User: The target is a DUF1795 domain-containing protein from an unclassified Pseudoalteromonas.

Target sequence: MYRLFIVLSLMLSFSSSAFENVIFNKYYFPINDNWETMRVLEEGEGFALVNSQMQTLSIRKFHNDDPLITLEDGSTIPLVEIHLDSLTNSNSDIESKVYKEIKNSFSKVKEIQNKTNSFNLFVELKPDLIDTQIAYLYSKENGIFIGITSTIPERDFLKFLKSIHEKK

Starting nanobody, numbered sequentially like the target: QVQLQESGGGLVQSGGSLRLSCAASRNVPSPFSMGWYRQAPGNQRELVASIAEDGTIFYVDSVKGRFTISRDIAENTVYLQMNSLNPEDTAVYYCKGTYFLGNEVHQYWGKGTQVTVSS

In silico complex, binder last:
């Protein structure tokens, strides 16, 4: 009686919490059984999922060798750095029209709370495409910048984002 | 750019059959997922059937056993065989595809084809 209860409890707990997390760049992404097909992106840049409802979830790492932007003084800056400055509202005192125009062209975001403060999550406020949700995961400490795009409903997307956590 | 074109719609009597086709434009890679949606007047567009690149298939309950989704990978075409049609199947049928263009996932819709089932 007592041992059967322990085994049943462990099996039920294991079954009720048994959804697959995908580990990508030190983060757990809560991928459950509702996702049916996965494609690993070229050169280890990420992965994409599609479910039976044809909804998608795409998780892709950004690289620092993205296109270089040439400023008025002939110096260059990677586009990804301007994007990060936009997300974090930093370097607003840079005196370059090209830099400021590009920084201001990125969509406005809202930062959301996560389970840890080791990384930031930003969600775009005005997804222009119907049923498309876009977010960013940024960790300065780990040197990680990840784009997250999905066509799942906003409520489910926000729940997904809040469940992302770092592997320790 | 991906363009999707449906064909095979029309008018059919109750109990009849139709086969819909959806062809993708030339030089487009195989889709991540392809499927059929339908929209009856006054209703929202609803999924009918889908097929993913690994061959996983889904049907909405109201069409199971009557409709069959299939594809020709070489022709980049998806089909919907619709048997035992009833008037409740009357709708505009839309092809939808999800595609990788580079490492980005994009979604495309066809223009739709009318299916009308008379009693």
């Amino acid at each position: 009686m007592y041992r059967l209860f322990i085994v049943l409890s462990l099996m039920l707990s294991f079954s009720s919490s048994a959804f697959e997390n995908v580990i990508f760049n030190k983060y757990y992404f809560p991928i459950n059984d509702n996702w049916e097909t996965m494609r690993v992106l070229e050169e280890g840049e990420g992965f994409a999922l599609v479910n039976s409802q044809m909804q998608t979830l795409s998780i892709r790492k950004f690289h620092n060798d993205d296109p270089l932007i040439t400023l008025e003084d002939g110096s260059t800056i990677p586009l990804v750095e301007i994007h990060l400055d936009s997300l974090t509202n930093s370097n607003s005192d840079i005196e370059s029209k090209v830099y400021k125009e590009i920084k201001n062209s990125f969509s406005k975001v809202k930062e959301i709370q996560n389970k840890t403060n080791s990384f930031n999550l930003f969600v775009e406020l005005k997804p222009d495409l119907i049923d498309t949700q876009i977010a960013y995961l940024y960790s300065k400490e780990n040197g990680i910048f990840i784009g997250i795009t999905s066509t799942i409903p906003e409520r489910d997307f926000l729940k997904f984002l809040k469940s992302i956590h770092e592997k320790k | 750019q991906v363009q999707l074109q449906e064909s095979g719609g029309g008018l059919v009597q109750s109990g009849g059959s139709l086969r819909l086709s959806c062809a993708a434009s030339r030089n487009v890679p195989s889709p991540f997922s392809m499927g059929w949606y339908r929209q009856a007047p006054g209703n929202q567009r609803e999924l009918v059937a889908s097929i993913a690149e690994d061959g996983t298939i889904f049907y909405v309950d109201s069409v199971k056993g009557r409709f069959t989704i299939s594809r020709d990978i070489a022709e980049n075409t998806v089909y919907l065989q619709m048997n035992s049609l009833n008037p409740e199947d009357t709708a505009v049928y839309y092809c939808k595809g999800t595609y990788f263009l580079g490492n980005e996932v994009h979604q495309y819709w066809g223009k739709g084809t009318q299916v009308t089932v008379s009693s």

Advisor: All structures and effects here are computed predictions, with no laboratory measurement behind them.

User: Are the binder changes Ala52 to Tyr, Phe100 to Met and Asn103 to Tyr expected to enhance or reduce affinity?

Advisor: They are expected to reduce it sharply. In the starting design, our reference, Ala52 touches target Thr37, Phe100 lies against target Arg39, Leu41 and Ala48, and Asn103 hydrogen-bonds to target Glu45. The mutant cannot be placed reliably, so its contacts are unknown.

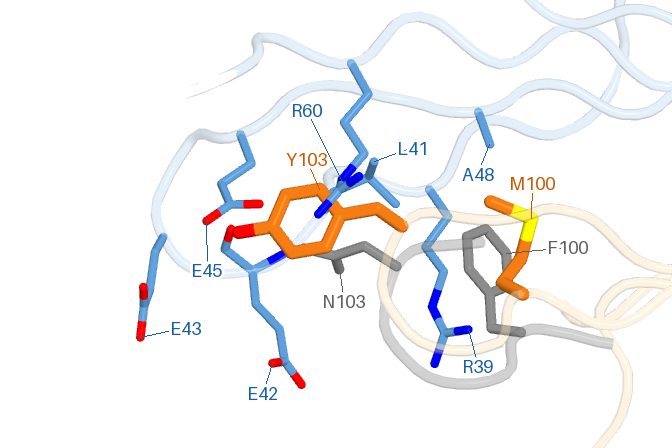
Asn103 to Tyr and Phe100 to Met, overlaid on the reference pose near target Arg39, Leu41 and Glu45, with old side chains gray, new ones orange and target residues blue. Each close-up shows one of several predicted models, with close polar atoms joined by dashes; the text follows the consensus of the predictions, so the two can differ.

User: Should I expect Phe32 to His, Met34 to Ser and Asp54 to Asn to leave binding intact?

Advisor: No, predicted binding is far worse, with no dependable pose. Phe32 in CDR1 covers target Arg39, Ala48, Leu49 and Val50, a largely nonpolar patch that may suit histidine poorly. Asp54's hydrogen bond to target Thr37 is also at stake, while Met34 hardly reaches the target.

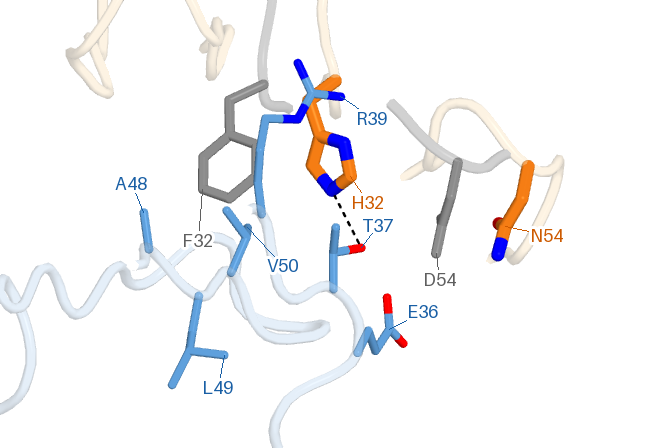
Phe32 to His and Asp54 to Asn, with target Thr37, Arg39 and Val50.

User: Do Ala52 to Leu and Phe58 to Gly make this a weaker binder?

Advisor: Yes, much weaker in the prediction, and its position is uncertain. Both changes are in CDR2. Glycine removes the ring resting on target Ser52 and loosens the backbone, which could be costly, but leucine's effect cannot be separated out.

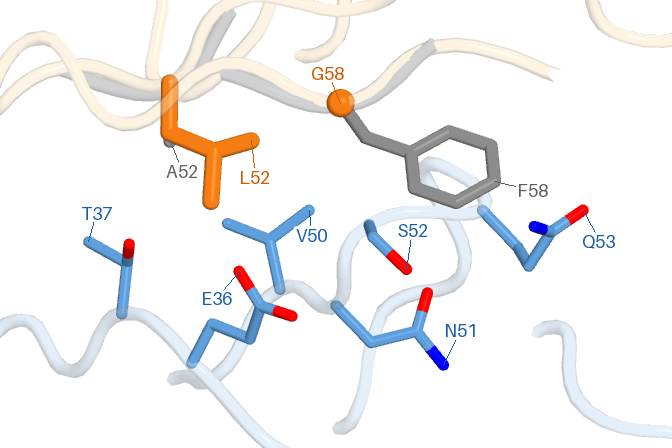
Ala52 to Leu and Phe58 to Gly, overlaid on the reference pose near target Thr37 and Ser52.

User: After Ser50 to Ala and Phe58 to Lys, does the binder attach better?

Advisor: No, it is predicted to attach far less well. No trustworthy pose emerges. Alanine lacks the hydroxyl that Ser50 offers to the backbone of target Ser52, and lysine replaces a flat contact surface with a flexible, charged chain. Either could matter.

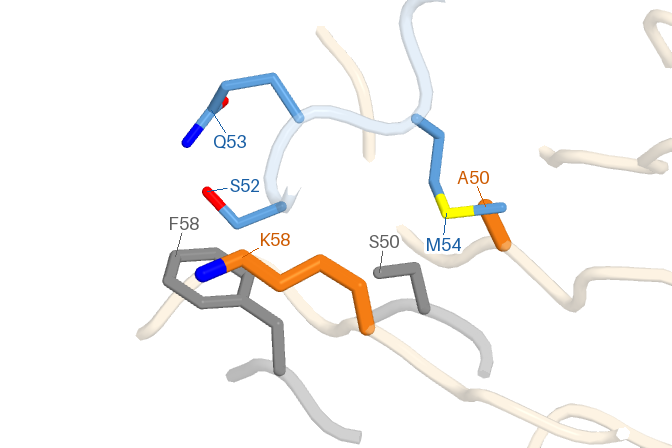
Phe58 to Lys and Ser50 to Ala, with target Ser52, Gln53 and Met54.

User: Are Phe32 to Leu and Ser33 to Ile likely to make the binder stickier?

Advisor: No, likely much less sticky. Leu32 keeps target Arg39 and Val50 but loses Ala48 and Leu49, and binder Ala52 leaves target Thr37. Ile33 reaches beyond target Val50 to Ser52 and Met54, so added contact alone is evidently not enough.

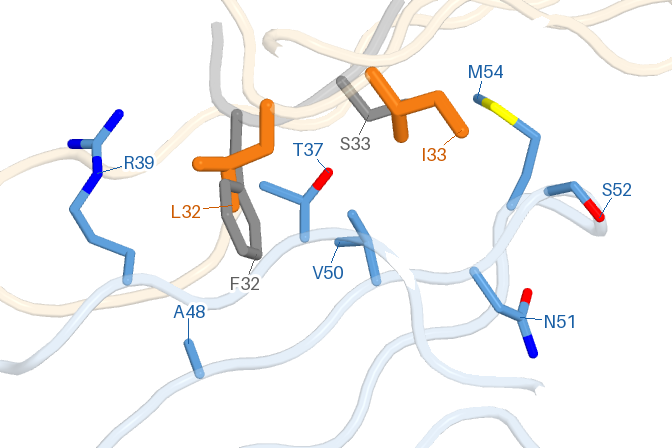
Phe32 to Leu and Ser33 to Ile, with target Arg39, Ala48, Val50 and Met54.

User: Are Phe32 to Leu and Asn103 to Asp expected to enhance or reduce affinity?

Advisor: They are expected to reduce it greatly. Leu32 retains only target Arg39. Asp103 gains a backbone hydrogen bond to target Arg60, but loses the bond to target Glu45 and brings negative charge near target Glu42. Binder Ala52 and Asp54 also let go of target Thr37.

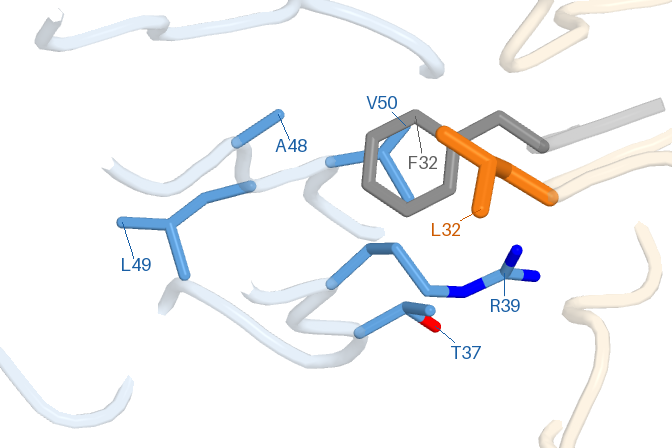
Phe32 to Leu, with target Arg39, Ala48, Leu49 and Val50.

User: Should Lys96 to Phe, Thr98 to Ser and Asn103 to Gly leave binding intact or change it?

Advisor: They should change it, much for the worse, and the model finds no convincing pose. These CDR3 residues meet target Met54, Thr56 and Leu41 respectively. Shrinking the last two plausibly removes useful surface, while a rigid ring may fit poorly in place of Lys96.

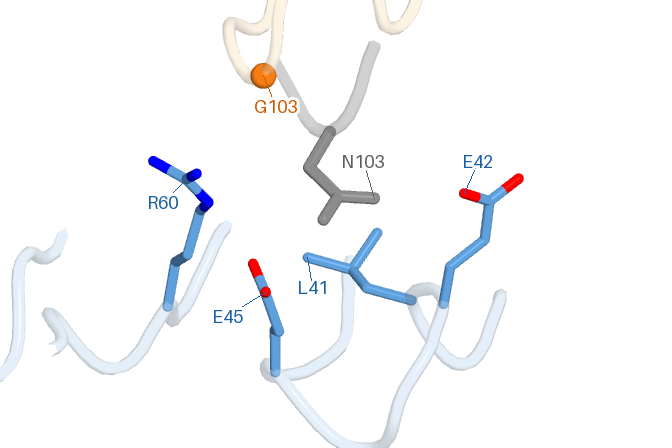
Asn103 to Gly, overlaid on the reference pose near target Leu41, Glu45 and Arg60.

User: Do Ser50 to Asn, Lys96 to Leu and Phe100 to Trp weaken the binder?

Advisor: Yes, predicted binding is far weaker. Ser50 and Lys96 both touch target Met54, and Phe100 sits against target Leu41. The larger asparagine and tryptophan might crowd these sites, but without a reliable pose that is conjecture.

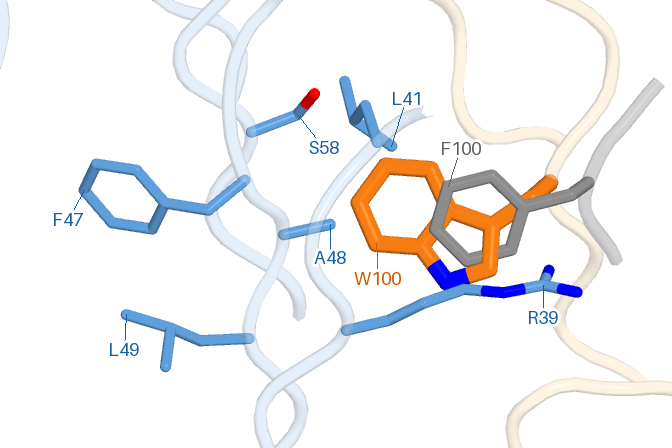
Phe100 to Trp, overlaid on the reference pose near target Arg39, Leu41 and Ala48.

User: Does the binder attach better after Ser50 to Asn, Asp54 to Pro and Phe58 to Tyr?

Advisor: No, modelled attachment is far poorer, with the placement unresolved. Proline cannot reproduce Asp54's side-chain hydrogen bond to target Thr37 and may distort CDR2. The other two changes, both facing target Ser52, cannot be judged separately.

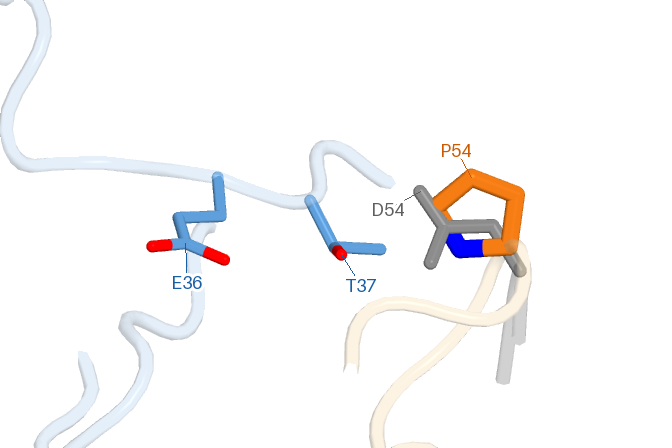
Asp54 to Pro, overlaid on the reference pose near target Glu36 and Thr37.

User: Are Asp54 to Glu, Phe58 to Met and Val105 to Ala likely to make it stickier?

Advisor: No, likely far less sticky, and no pose is credible. Glutamate may extend negative charge toward target Glu36. Methionine gives up the ring against target Ser52, and alanine offers less surface to target Thr56.

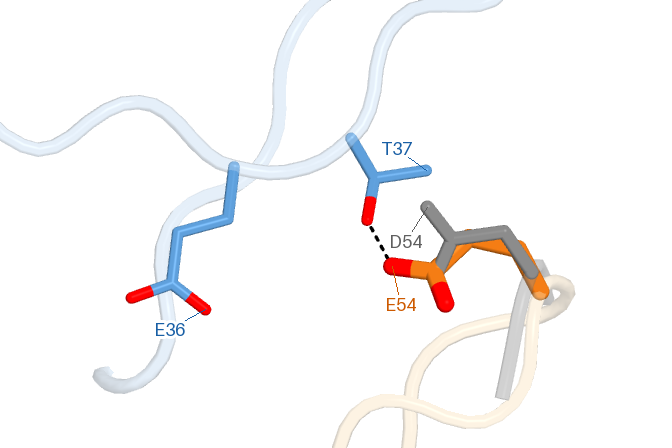
Asp54 to Glu, with target Glu36 and Thr37.

User: Are Phe32 to Trp and Phe58 to His expected to enhance or reduce affinity?

Advisor: They are expected to reduce it. Trp32 keeps the old ring's contacts and adds a hydrogen bond to target Thr37, while His58 still meets target Ser52. CDR3 gains hydrogen bonds, but binder Asp54 loses its own to Thr37, and binder Ser33 and Ala52 lose contact. Tryptophan's bulk may displace its neighbors.

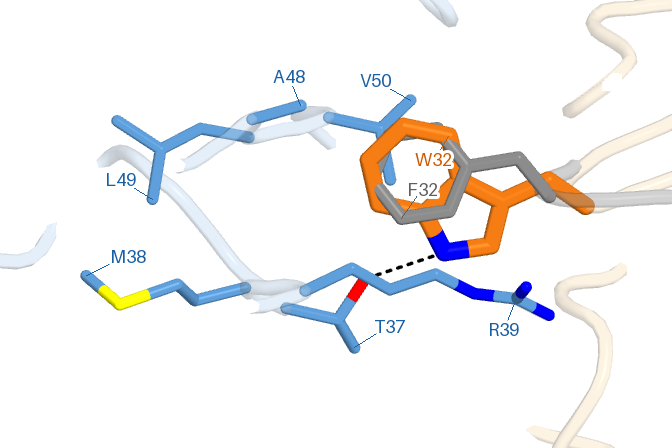
Phe32 to Trp, with target Thr37, Arg39 and Val50.

User: Should I expect Phe32 to Met, Ser33 to Ala and Thr98 to Ile to change binding?

Advisor: Yes, for the better in the prediction, so this mutant becomes the reference. Thr98 touched only target Thr56, whereas Ile98 also reaches target Val50 and Met54. Ala33 shifts from Val50 to that same methionine. Met32 gives up target Ala48 but forms a backbone hydrogen bond to target Thr37, which binder Ala52 and Asp54 release. Binder Asn103 gains hydrogen bonds to target Glu42 and Arg60. Better nonpolar packing is a plausible cause, though no single change can be credited.

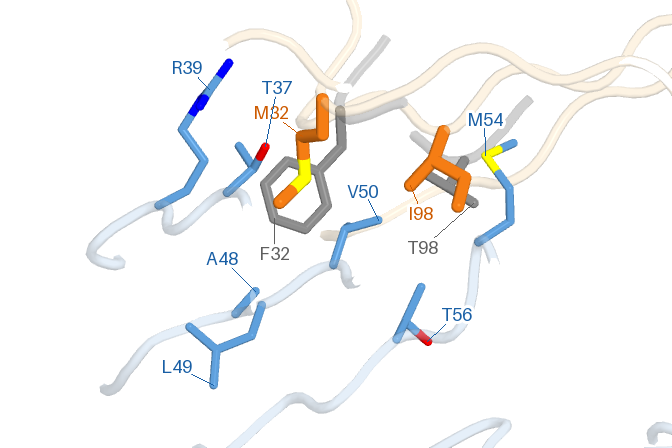
Phe32 to Met and Thr98 to Ile, with target Thr37, Val50, Met54 and Thr56.

User: On this reference, do Ala52 to Leu and Asp54 to Ser make a weaker binder?

Advisor: No, a stronger one is predicted, and it becomes the new reference. Ala52 only grazed the target, while Leu52 fits against target Glu36, Asn51 and Ser52. Asp54 sat near the like charge of Glu36, and Ser54 hydrogen-bonds to it instead, probably relieving repulsion. The earlier setback with Leu52 may therefore reflect the accompanying Gly58 or the different background.

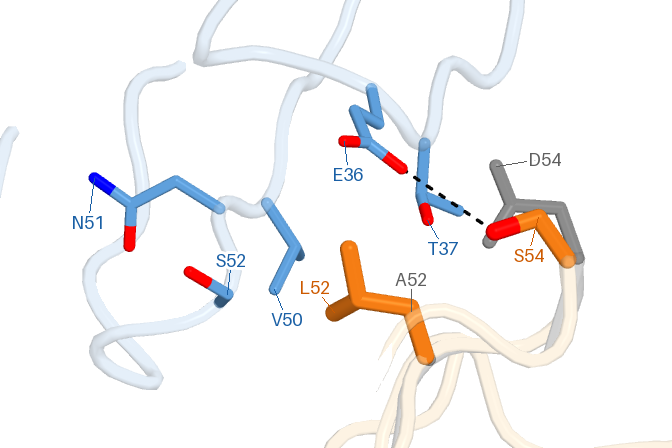
Ala52 to Leu and Asp54 to Ser, with target Glu36, Asn51 and Ser52.

User: After Phe58 to Tyr, Asn103 to Asp and Val105 to Ile, does it attach better?

Advisor: No, predicted attachment is about as before, so the reference stays. Tyr58 keeps target Ser52 and Gln53. Asp103 preserves asparagine's contacts but puts like charge beside target Glu42, and Ile105 adds target Ala48 to its contact with Thr56. Small gains and costs may cancel.

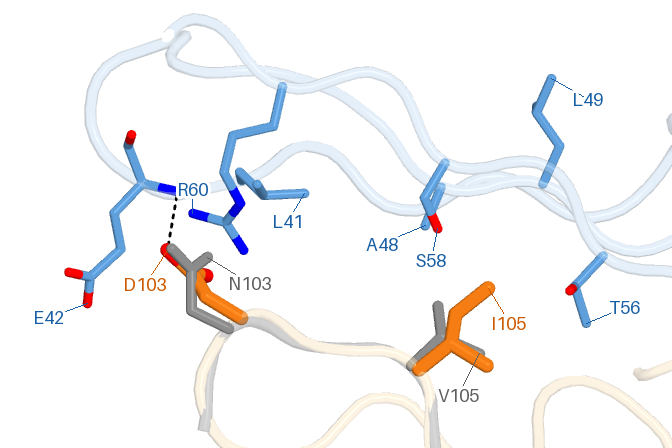
Asn103 to Asp and Val105 to Ile, with target Glu42, Ala48, Thr56 and Arg60.

User: Are Phe58 to Tyr and Gln107 to Phe likely to make it stickier?

Advisor: No, binding is likely unchanged, and the reference stays. Tyr58 again mirrors phenylalanine. Phe107 leans on target Thr56 and Thr151, which glutamine only brushed, but binder Val105 loses that threonine at 56, perhaps an even trade.

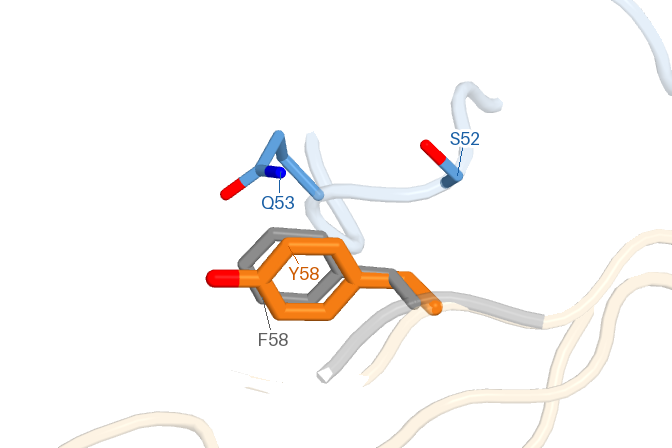
Phe58 to Tyr, with target Ser52 and Gln53.

User: Which design is best overall, and what does this target want?

Advisor: The best carries Met32, Ala33, Leu52, Ser54 and Ile98, and is predicted to bind far better than the start, with a confidently modelled interface.

Final sequence: QVQLQESGGGLVQSGGSLRLSCAASRNVPSPMAMGWYRQAPGNQRELVASILESGTIFYVDSVKGRFTISRDIAENTVYLQMNSLNPEDTAVYYCKGIYFLGNEVHQYWGKGTQVTVSS

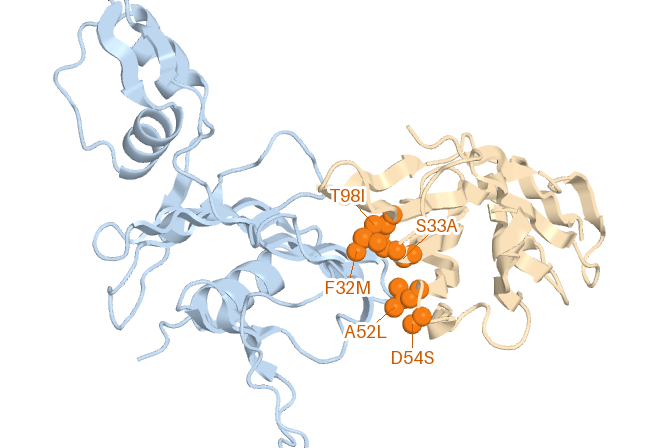
The final complex, with the target pale blue, the binder pale orange and side chains differing from the start as orange spheres.

The predictions favor nonpolar cover over target Val50 and Met54, supplied by binder Met32, a small Ala33 and Ile98. In CDR2 they favor leucine at 52 together with a small, uncharged hydrogen-bonding residue at 54 facing target Glu36, and phenylalanine or tyrosine at 58 against target Ser52 and Gln53.

The best design also retains binder Ser50, bonded to the backbone of target Ser52, and binder Glu53, which forms a salt bridge with target Arg39. In CDR3, Lys96 meets target Met54, Phe100 covers target Arg39 and Leu41, and Asn103 bonds to target Glu42 and Arg60. Extra bulk at binder 105 or 107 brings no evident gain.

The predictions argue against negative charge near target Glu36, losing the ring at binder 58, and leucine, histidine or tryptophan at binder 32. Mutants altering binder Ser50, Lys96 or Phe100 also fare poorly. Since every mutant combines changes, these preferences remain inferences from combinations.